# Mutating a nanobody against ribosomal protein bS20

The surface in question on bS20, a protein of the bacterial small ribosomal subunit, spans two helical stretches and a loop. Positively charged arginines and lysines sit there among leucines, isoleucines and valines.

Target sequence: MPLLKSAKKALRQSVRRRTRNLTRKKAVRDVRIEIRKLVSQGKKKEAEALLPKAYKAFDKAAKRGVIKQNTAARLKSRLTKSLRTTK

Starting binder, a 113-residue nanobody: QVQLQESGGGLVQPGGSLRLSCAASGTPLSDYDLGWYRQAPGKERELVASILLLGKTEYAESVEGRFTISRDNVKNTLYLQMNSLKPEDTAMYYCRDDLDDSWGQGTQVTVSS

Here is the predicted structure of the unmutated complex.
């Protein structure tokens, strides 16, 4: 059965929503990987400077429902603790 | 993205040891914060051990000194070495990426005399 005009719009909106959610998950992973790279290079202060960016990505993902609020809070706490105890 | 499969559970006597495995496919485990969780009958799921992106490990107080989480990047596998097992360690054990809210089948660990 061919798609009606309204069904085509709903499909496009669903694809855009899914794409934004994948992008938000990627942003969370990317900032954590960037921090890991800086730490492995001995650039702890540069890694710590990225914490606000990481927090923003975690909070935005939680606000959009991509991760749970408790997950975002745990990620912030553990990332900050990990950086403070890394040489 | 990453797909995880738990294994290595079983029946063991108090004081014994087991090593759980969490095989991953898709992407390198080194890109993730990973953890082992457990759920005993009638209890809520609890975090047992985690290995964070930066390599820092964390343990629940009840297992610290007895359990060791580790990651083998060649085999792309997460491990939980469990020593000095106690009956209260009896539970279904799960591995999970911190960003996922879904759970696998788990692997049962039973410690009984």
């Amino acid at each position: 059965m061919p798609l009606l005009k309204s069904a085509k719009k709903a499909l496009r909106q669903s694809v855009r929503r899914r794409t934004r959610n994948l992008t938000r998950k990627k942003a969370v992973r990317d900032v954590r990987i960037e921090i890991r790279k800086l730490v492995s290079q001995g650039k702890k202060k540069e890694a710590e400077a990225l914490l606000p960016k990481a927090y923003k990505a975690f909070d935005k993902a939680a606000k959009r429902g991509v991760i749970k609020q408790n997950t975002a809070a745990r990620l912030k706490s553990r990332l900050t603790k990990s950086l403070r105890t890394t040489k | 993205q990453v797909q995880l499969q738990e294994s290595g559970g079983g029946l063991v006597q108090p004081g014994g040891s087991l090593r759980l495995s969490c095989a991953a496919s898709g992407t390198p485990l080194s890109d993730y914060d990973l953890g082992w969780y457990r759920q005993a009958p009638g209890k809520e799921r609890e975090l047992v051990a985690s290995i964070l992106l930066l390599g820092k490990t964390e343990y629940a107080e009840s297992v610290e000194g007895r359990f060791t989480i580790s990651r083998d990047n060649v085999k792309n596998t997460l491990y939980l070495q469990m020593n000095s097992l106690k009956p209260e360690d009896t539970a279904m054990y799960y591995c999970r990426d911190d960003l996922d809210d879904s759970w696998g089948q788990g692997t049962q660990v039973t410690v009984s005399s």

All structures and binding effects here are computed, not measured. Nanobody numbering is sequential. Each mutant is compared with the baseline, the best design so far. The first baseline is the starting nanobody, which has no reliably predicted pose on bS20.

## L53T and L99F

Are L53T in the binder's CDR2 loop and L99F in CDR3 worth making?

Result: Probably not, as binding is predicted to fall. One leucine becomes small and polar, the other aromatic. Neither design docks convincingly, so contacts cannot explain the difference.

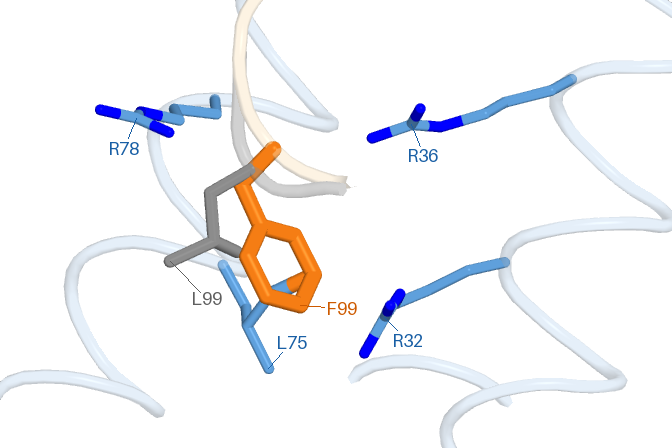
L99F near target Arg32, Arg36, Leu75 and Arg78, with the old side chain gray, the new one orange and target residues blue. Dashes in these pictures mark polar contacts in a single prediction; the text goes by what most predictions agree on, which may be fewer bonds.

## K56N and D101Q

If K56N in CDR2 and D101Q in CDR3 are made, does binding suffer?

Result: No, predicted binding improves greatly. A definite pose emerges, with binder Asn56 hydrogen bonding to target Ser82 and Thr85, and binder Gln101 resting against Lys68 in the target's loop. Removing a lysine may also ease repulsion from this positive surface, though neither mutation can be credited alone. This mutant becomes the baseline.

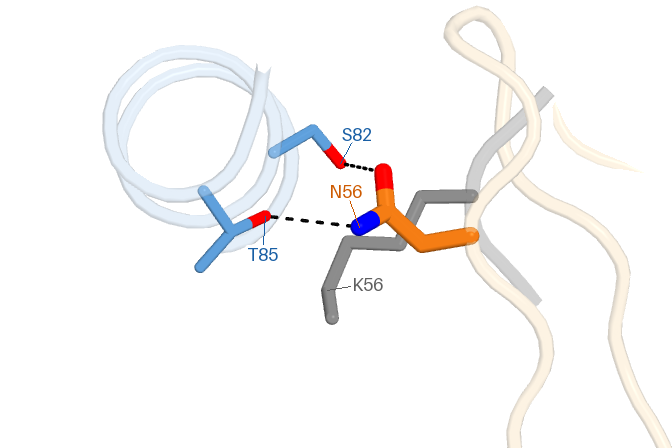
K56N with target Ser82 and Thr85.

## D33N and L99R

Do D33N in CDR1 and L99R in CDR3 compromise recognition of bS20?

Result: Yes, modelled binding weakens. Binder Asp33 forms a salt bridge with target Arg32, whereas neutral Asn33 lies against target Arg78. Binder Leu99 meets the target's hydrophobic Val28 and Leu75, whereas Arg99 only grazes its like-charged Arg74 and Arg78. The pose shifts, and binder Asp31 moves its salt bridge from target Arg29 to Arg32.

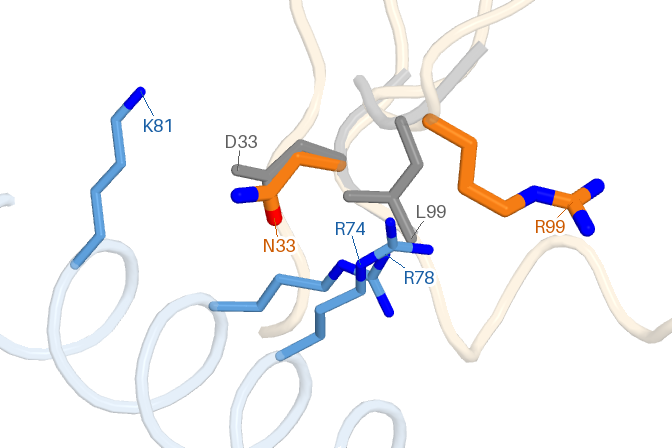
L99R and D33N with target Arg74, Arg78 and Lys81.

## S30W and D33Q

How do S30W and D33Q, both in CDR1, affect affinity?

Result: Predicted affinity drops sharply. In the baseline, binder Ser30 makes a backbone hydrogen bond with target Arg36, and binder Asp33 pairs with target Arg32. The mutant has no dependable pose, perhaps because of the lost charge, tryptophan's bulk or both.

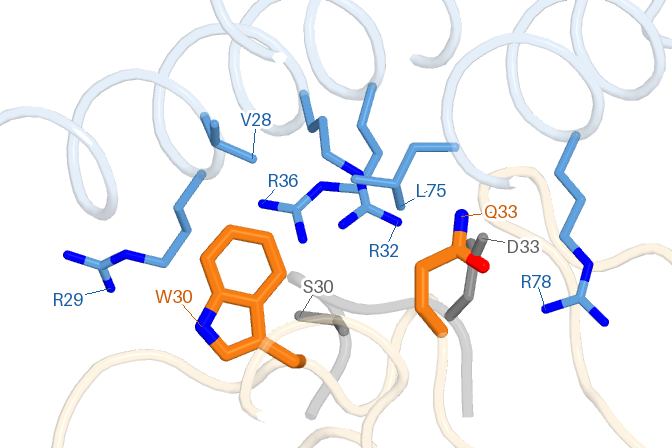
S30W and D33Q with target Arg29, Arg32, Arg36 and Leu75.

## S30W and D33W

Consider S30W with D33W. Does the pair raise, lower or preserve binding?

Result: It lowers computed binding greatly. Large rings replace the small CDR1 residues that engage target Arg36 and Arg32, and no clear pose remains. Again, added bulk and lost charge cannot be separated.

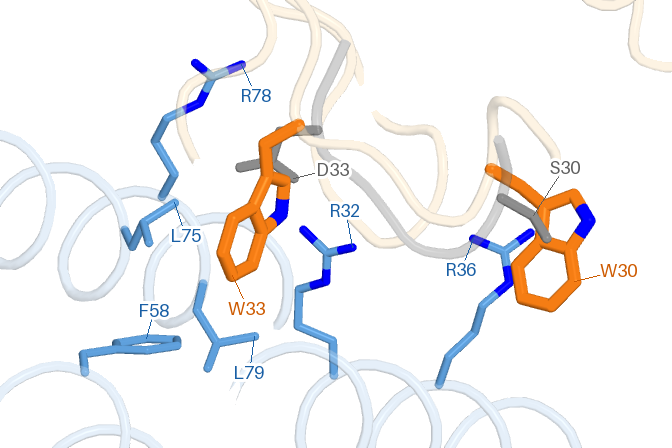
D33W and S30W with target Arg32, Arg36, Phe58 and Leu75.

## L54R and D98N

Is it worth introducing L54R in CDR2 and D98N in CDR3?

Result: Probably not, since a large loss of binding is predicted. Binder Leu54 nestles against target Arg36, Val39, Ser82 and Leu83, while binder Asp98 forms a salt bridge with target Arg32 and touches Leu75. The mutant cannot be placed reliably. Putting a positive charge in a partly greasy site and neutralizing an acid are both plausible causes.

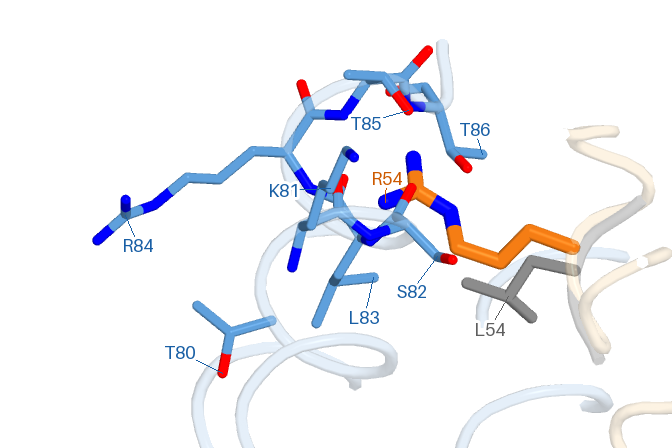
L54R with the target stretch from Thr80 to Thr86.

## S30Y and L52V

Would binding suffer with S30Y in CDR1 and L52V in CDR2?

Result: Yes, it is expected to suffer badly. The baseline's Ser30 bonds to target Arg36 through the backbone, and its Leu52 leans on target Arg78. Tyrosine may crowd the first site, or the shorter valine may fail to reach the second, but the mutant offers no trustworthy pose to check.

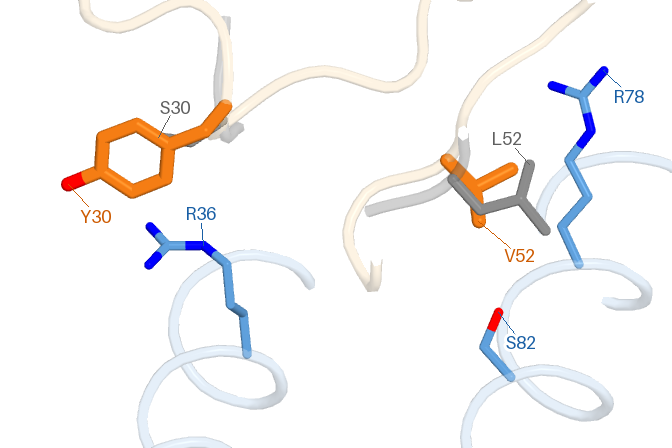
L52V and S30Y with target Arg36, Arg78 and Ser82.

## Y32L and Q101L

Is recognition compromised by Y32L in CDR1 and Q101L in CDR3?

Result: Yes, predicted binding is far weaker. Binder Tyr32 lies against target Arg29, and binder Gln101 against target Lys68. With leucines there, the pose becomes uncertain. An aromatic ring and a polar amide may be better neighbors for these positive side chains.

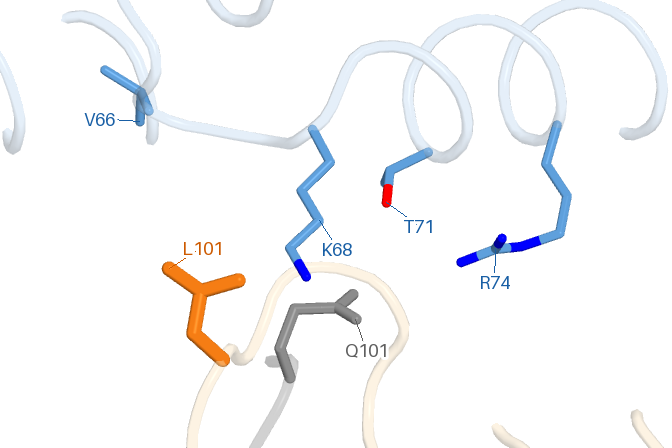
Q101L with target Val66, Lys68, Thr71 and Arg74.

## L53F and D98S

What do L53F in CDR2 and D98S in CDR3 do to affinity?

Result: Computed affinity decreases steeply. Binder Leu53 rests on target Arg32 and Arg36, and binder Asp98 pairs with that same Arg32. Serine cannot supply the salt bridge, and phenylalanine adds bulk nearby. No convincing pose survives, and this pair alone cannot show which change is responsible.

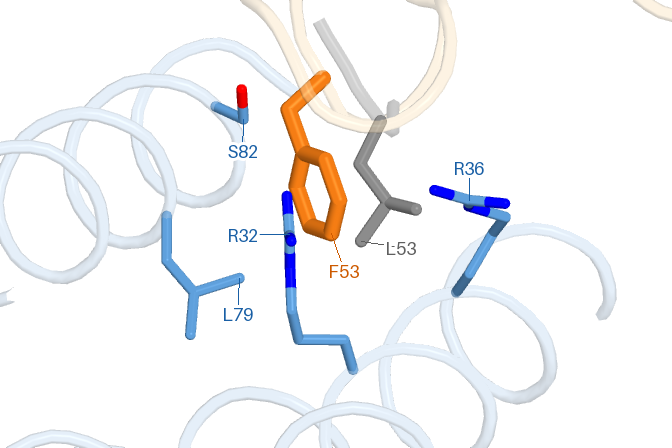
L53F with target Arg32, Arg36, Leu79 and Ser82.

## L52F and N56S

Take L52F and N56S, both in CDR2. Does binding rise, fall or hold?

Result: It is predicted to fall. Binder Phe52 touches target Arg78, as the leucine does. Binder Ser56 keeps the hydrogen bond to target Ser82 but loses asparagine's packing there and its bond to Thr85. The pose also shifts, breaking the salt bridge between binder Asp31 and target Arg29.

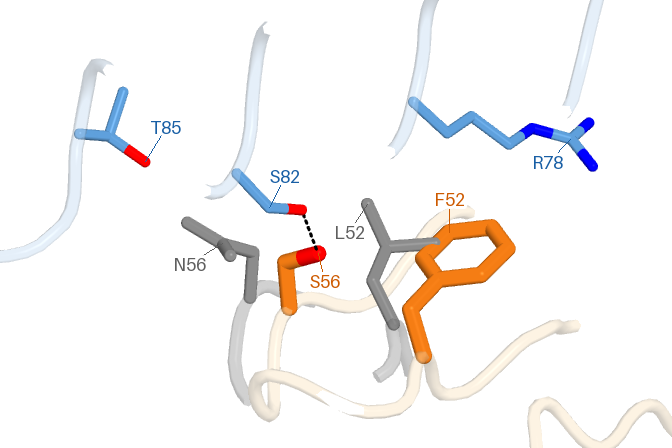
N56S and L52F with target Arg78, Ser82 and Thr85.

## D33Q and L99N

Would D33Q in CDR1 and L99N in CDR3 pay off?

Result: Probably not, as much weaker binding is predicted. Glutamine lacks the charge that pairs with target Arg32, and asparagine is likely a poor substitute for leucine against target Val28 and Leu75. The mutant finds no well-defined pose.

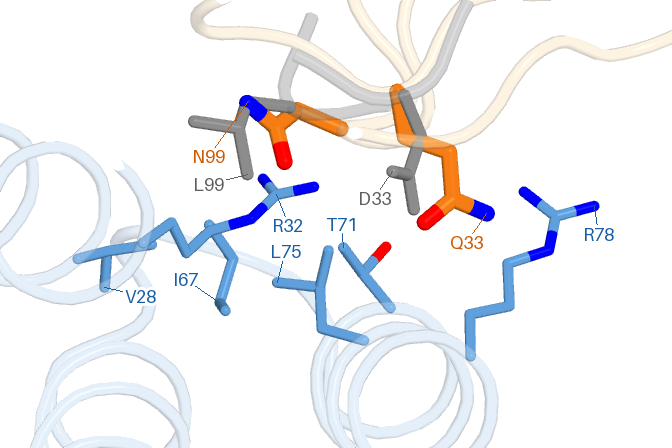
L99N and D33Q with target Val28, Arg32, Leu75 and Arg78.

## Y32M and D98V

If the binder carries Y32M in CDR1 and D98V in CDR3, does binding suffer?

Result: Yes, severely, according to the prediction. The ring beside target Arg29 disappears, along with an acid that pairs with target Arg32. The docking becomes unreliable, suggesting that hydrophobic side chains cannot cover both roles.

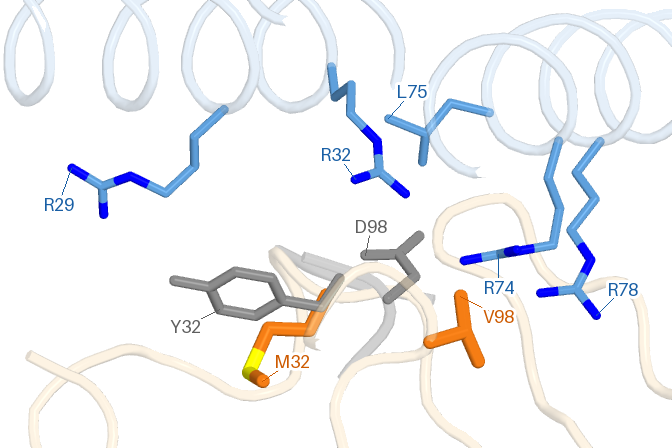
D98V and Y32M with target Arg29, Arg32 and Leu75.

## Y32Q and D98Q

Do Y32Q and D98Q, at the same positions, impair recognition?

Result: Yes, modelled binding is much poorer, again without a credible pose. Glutamine can form hydrogen bonds, but it offers neither a ring for target Arg29 nor a charge for target Arg32. Either loss could matter.

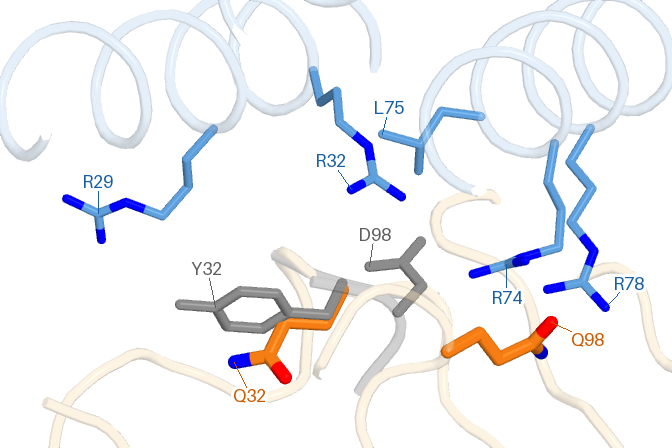
D98Q and Y32Q with target Arg29, Arg32 and Leu75.

## L53F

How does L53F by itself affect affinity?

Result: Predicted affinity increases greatly. Where binder Leu53 touches target Arg32 and Arg36, Phe53 keeps Arg32 and reaches Ile35 and Leu79, plausibly filling hydrophobic space between the helices. Binder Asp31 gains a backbone hydrogen bond with target Arg32, and binder Gln101 bonds to the backbone of target Gly65. Binder Leu99 trades target Leu75 for Lys25, and binder Leu54 leaves target Ser82.

L53F joins the baseline. Its effect here points to D98S as the problem in the earlier pairing.

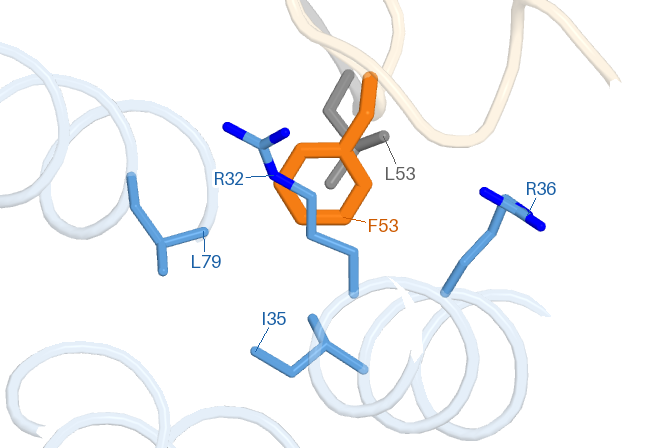
L53F with target Arg32, Ile35, Arg36 and Leu79.

## L52F and F53L

Consider L52F with F53L, which moves the CDR2 ring back one position. Is binding raised, lowered or preserved?

Result: Computed binding is lowered substantially. Binder Phe52 merely keeps the contact with target Arg78, while binder Leu53 gives up target Ile35 and Leu79 and returns to Arg36. Hydrogen bonds to target Arg32, Gly65 and Thr85 also go. The ring's value appears specific to position 53.

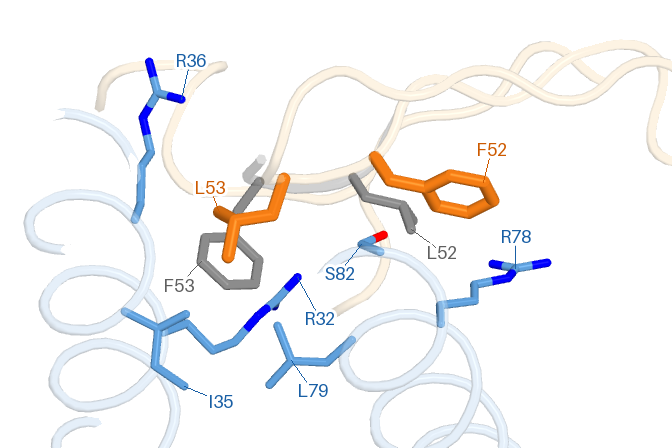
F53L and L52F with target Arg32, Ile35, Arg78 and Leu79.

## N56L

Is N56L in CDR2 a worthwhile change?

Result: Probably not, with a steep fall in binding predicted. Binder Asn56 sits against target Ser82 and hydrogen bonds to Thr85. Leucine is similar in size, but its side chain cannot form hydrogen bonds, and the pose is no longer reliable. This site seems to need polarity.

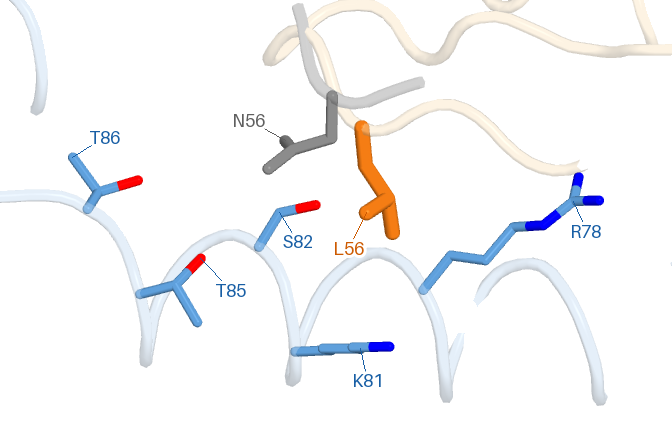
N56L with target Arg78, Ser82 and Thr85.

## D31Q and L52N

Would D31Q in CDR1 and L52N in CDR2 hurt binding?

Result: No, binding is predicted to improve. Binder Gln31 gives up aspartate's salt bridges with target Arg29 and Arg36, but hydrogen bonds to Arg29 and stays against Ile33. Binder Asn52 still lies along target Arg78 and adds a hydrogen bond to Ser82.

Binder Ser50 and Asn56 gain backbone hydrogen bonds with target Arg78, while the bonds from binder Ser30 to target Arg36 and from binder Asn56 to target Thr85 disappear. The new polar network may outweigh the losses, though each mutation's share is unknown. Both are kept.

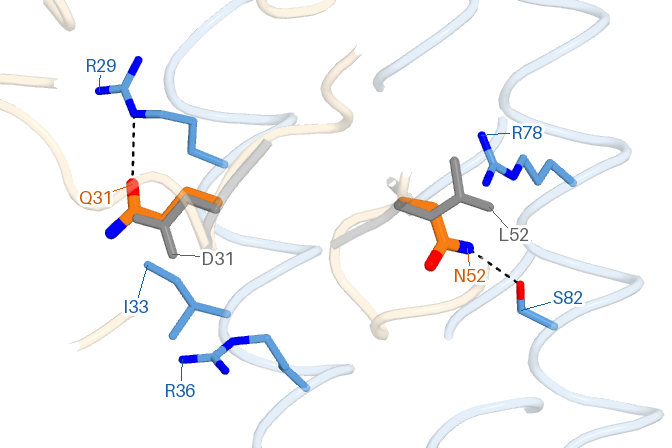
D31Q and L52N with target Arg29, Ile33, Arg36, Arg78 and Ser82.

## D31Q, L52N, L53F, K56N and D101Q together

The best design carries these five mutations. Its interface is modelled with confidence, and its predicted binding is far better than the starting nanobody's.

Final sequence: QVQLQESGGGLVQPGGSLRLSCAASGTPLSQYDLGWYRQAPGKERELVASINFLGNTEYAESVEGRFTISRDNVKNTLYLQMNSLKPEDTAMYYCRDDLDQSWGQGTQVTVSS

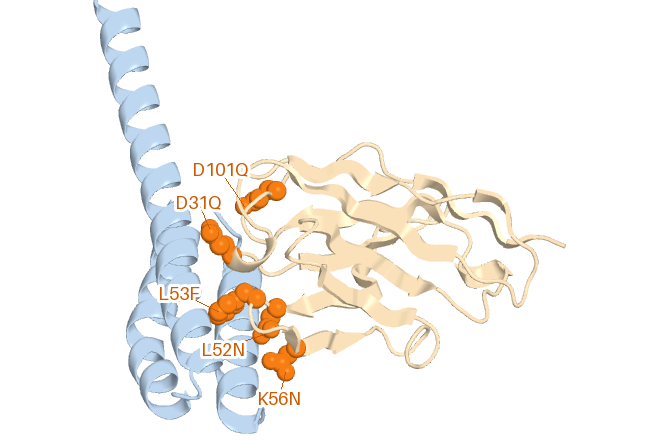
The final complex, with the target pale blue, the binder pale orange and the mutated side chains as orange spheres.

## What bS20 wants from a binder

The predictions favor phenylalanine at binder position 53, reaching target Ile35 and Leu79, and polar asparagine at binder position 56, beside target Ser82. These are the firmest lessons because single mutations support them.

Paired mutations suggest keeping binder Asp33 and Asp98 as partners for target Arg32, since every mutant that replaces either fares worse. They also favor binder Leu54 against target Val39 and Leu83, binder Leu99 against target Val28, and binder Tyr32 against target Arg29. Amides at binder positions 31, 52 and 101 supply hydrogen bonds to the target's Arg29, Ser82 and loop backbone, respectively, so not every acid needs keeping even on this positive surface.

The predictions argue against leucine at binder position 56 and, less directly, against large rings at 30, arginines at 54 or 99, and any loss of the acids that hold target Arg32.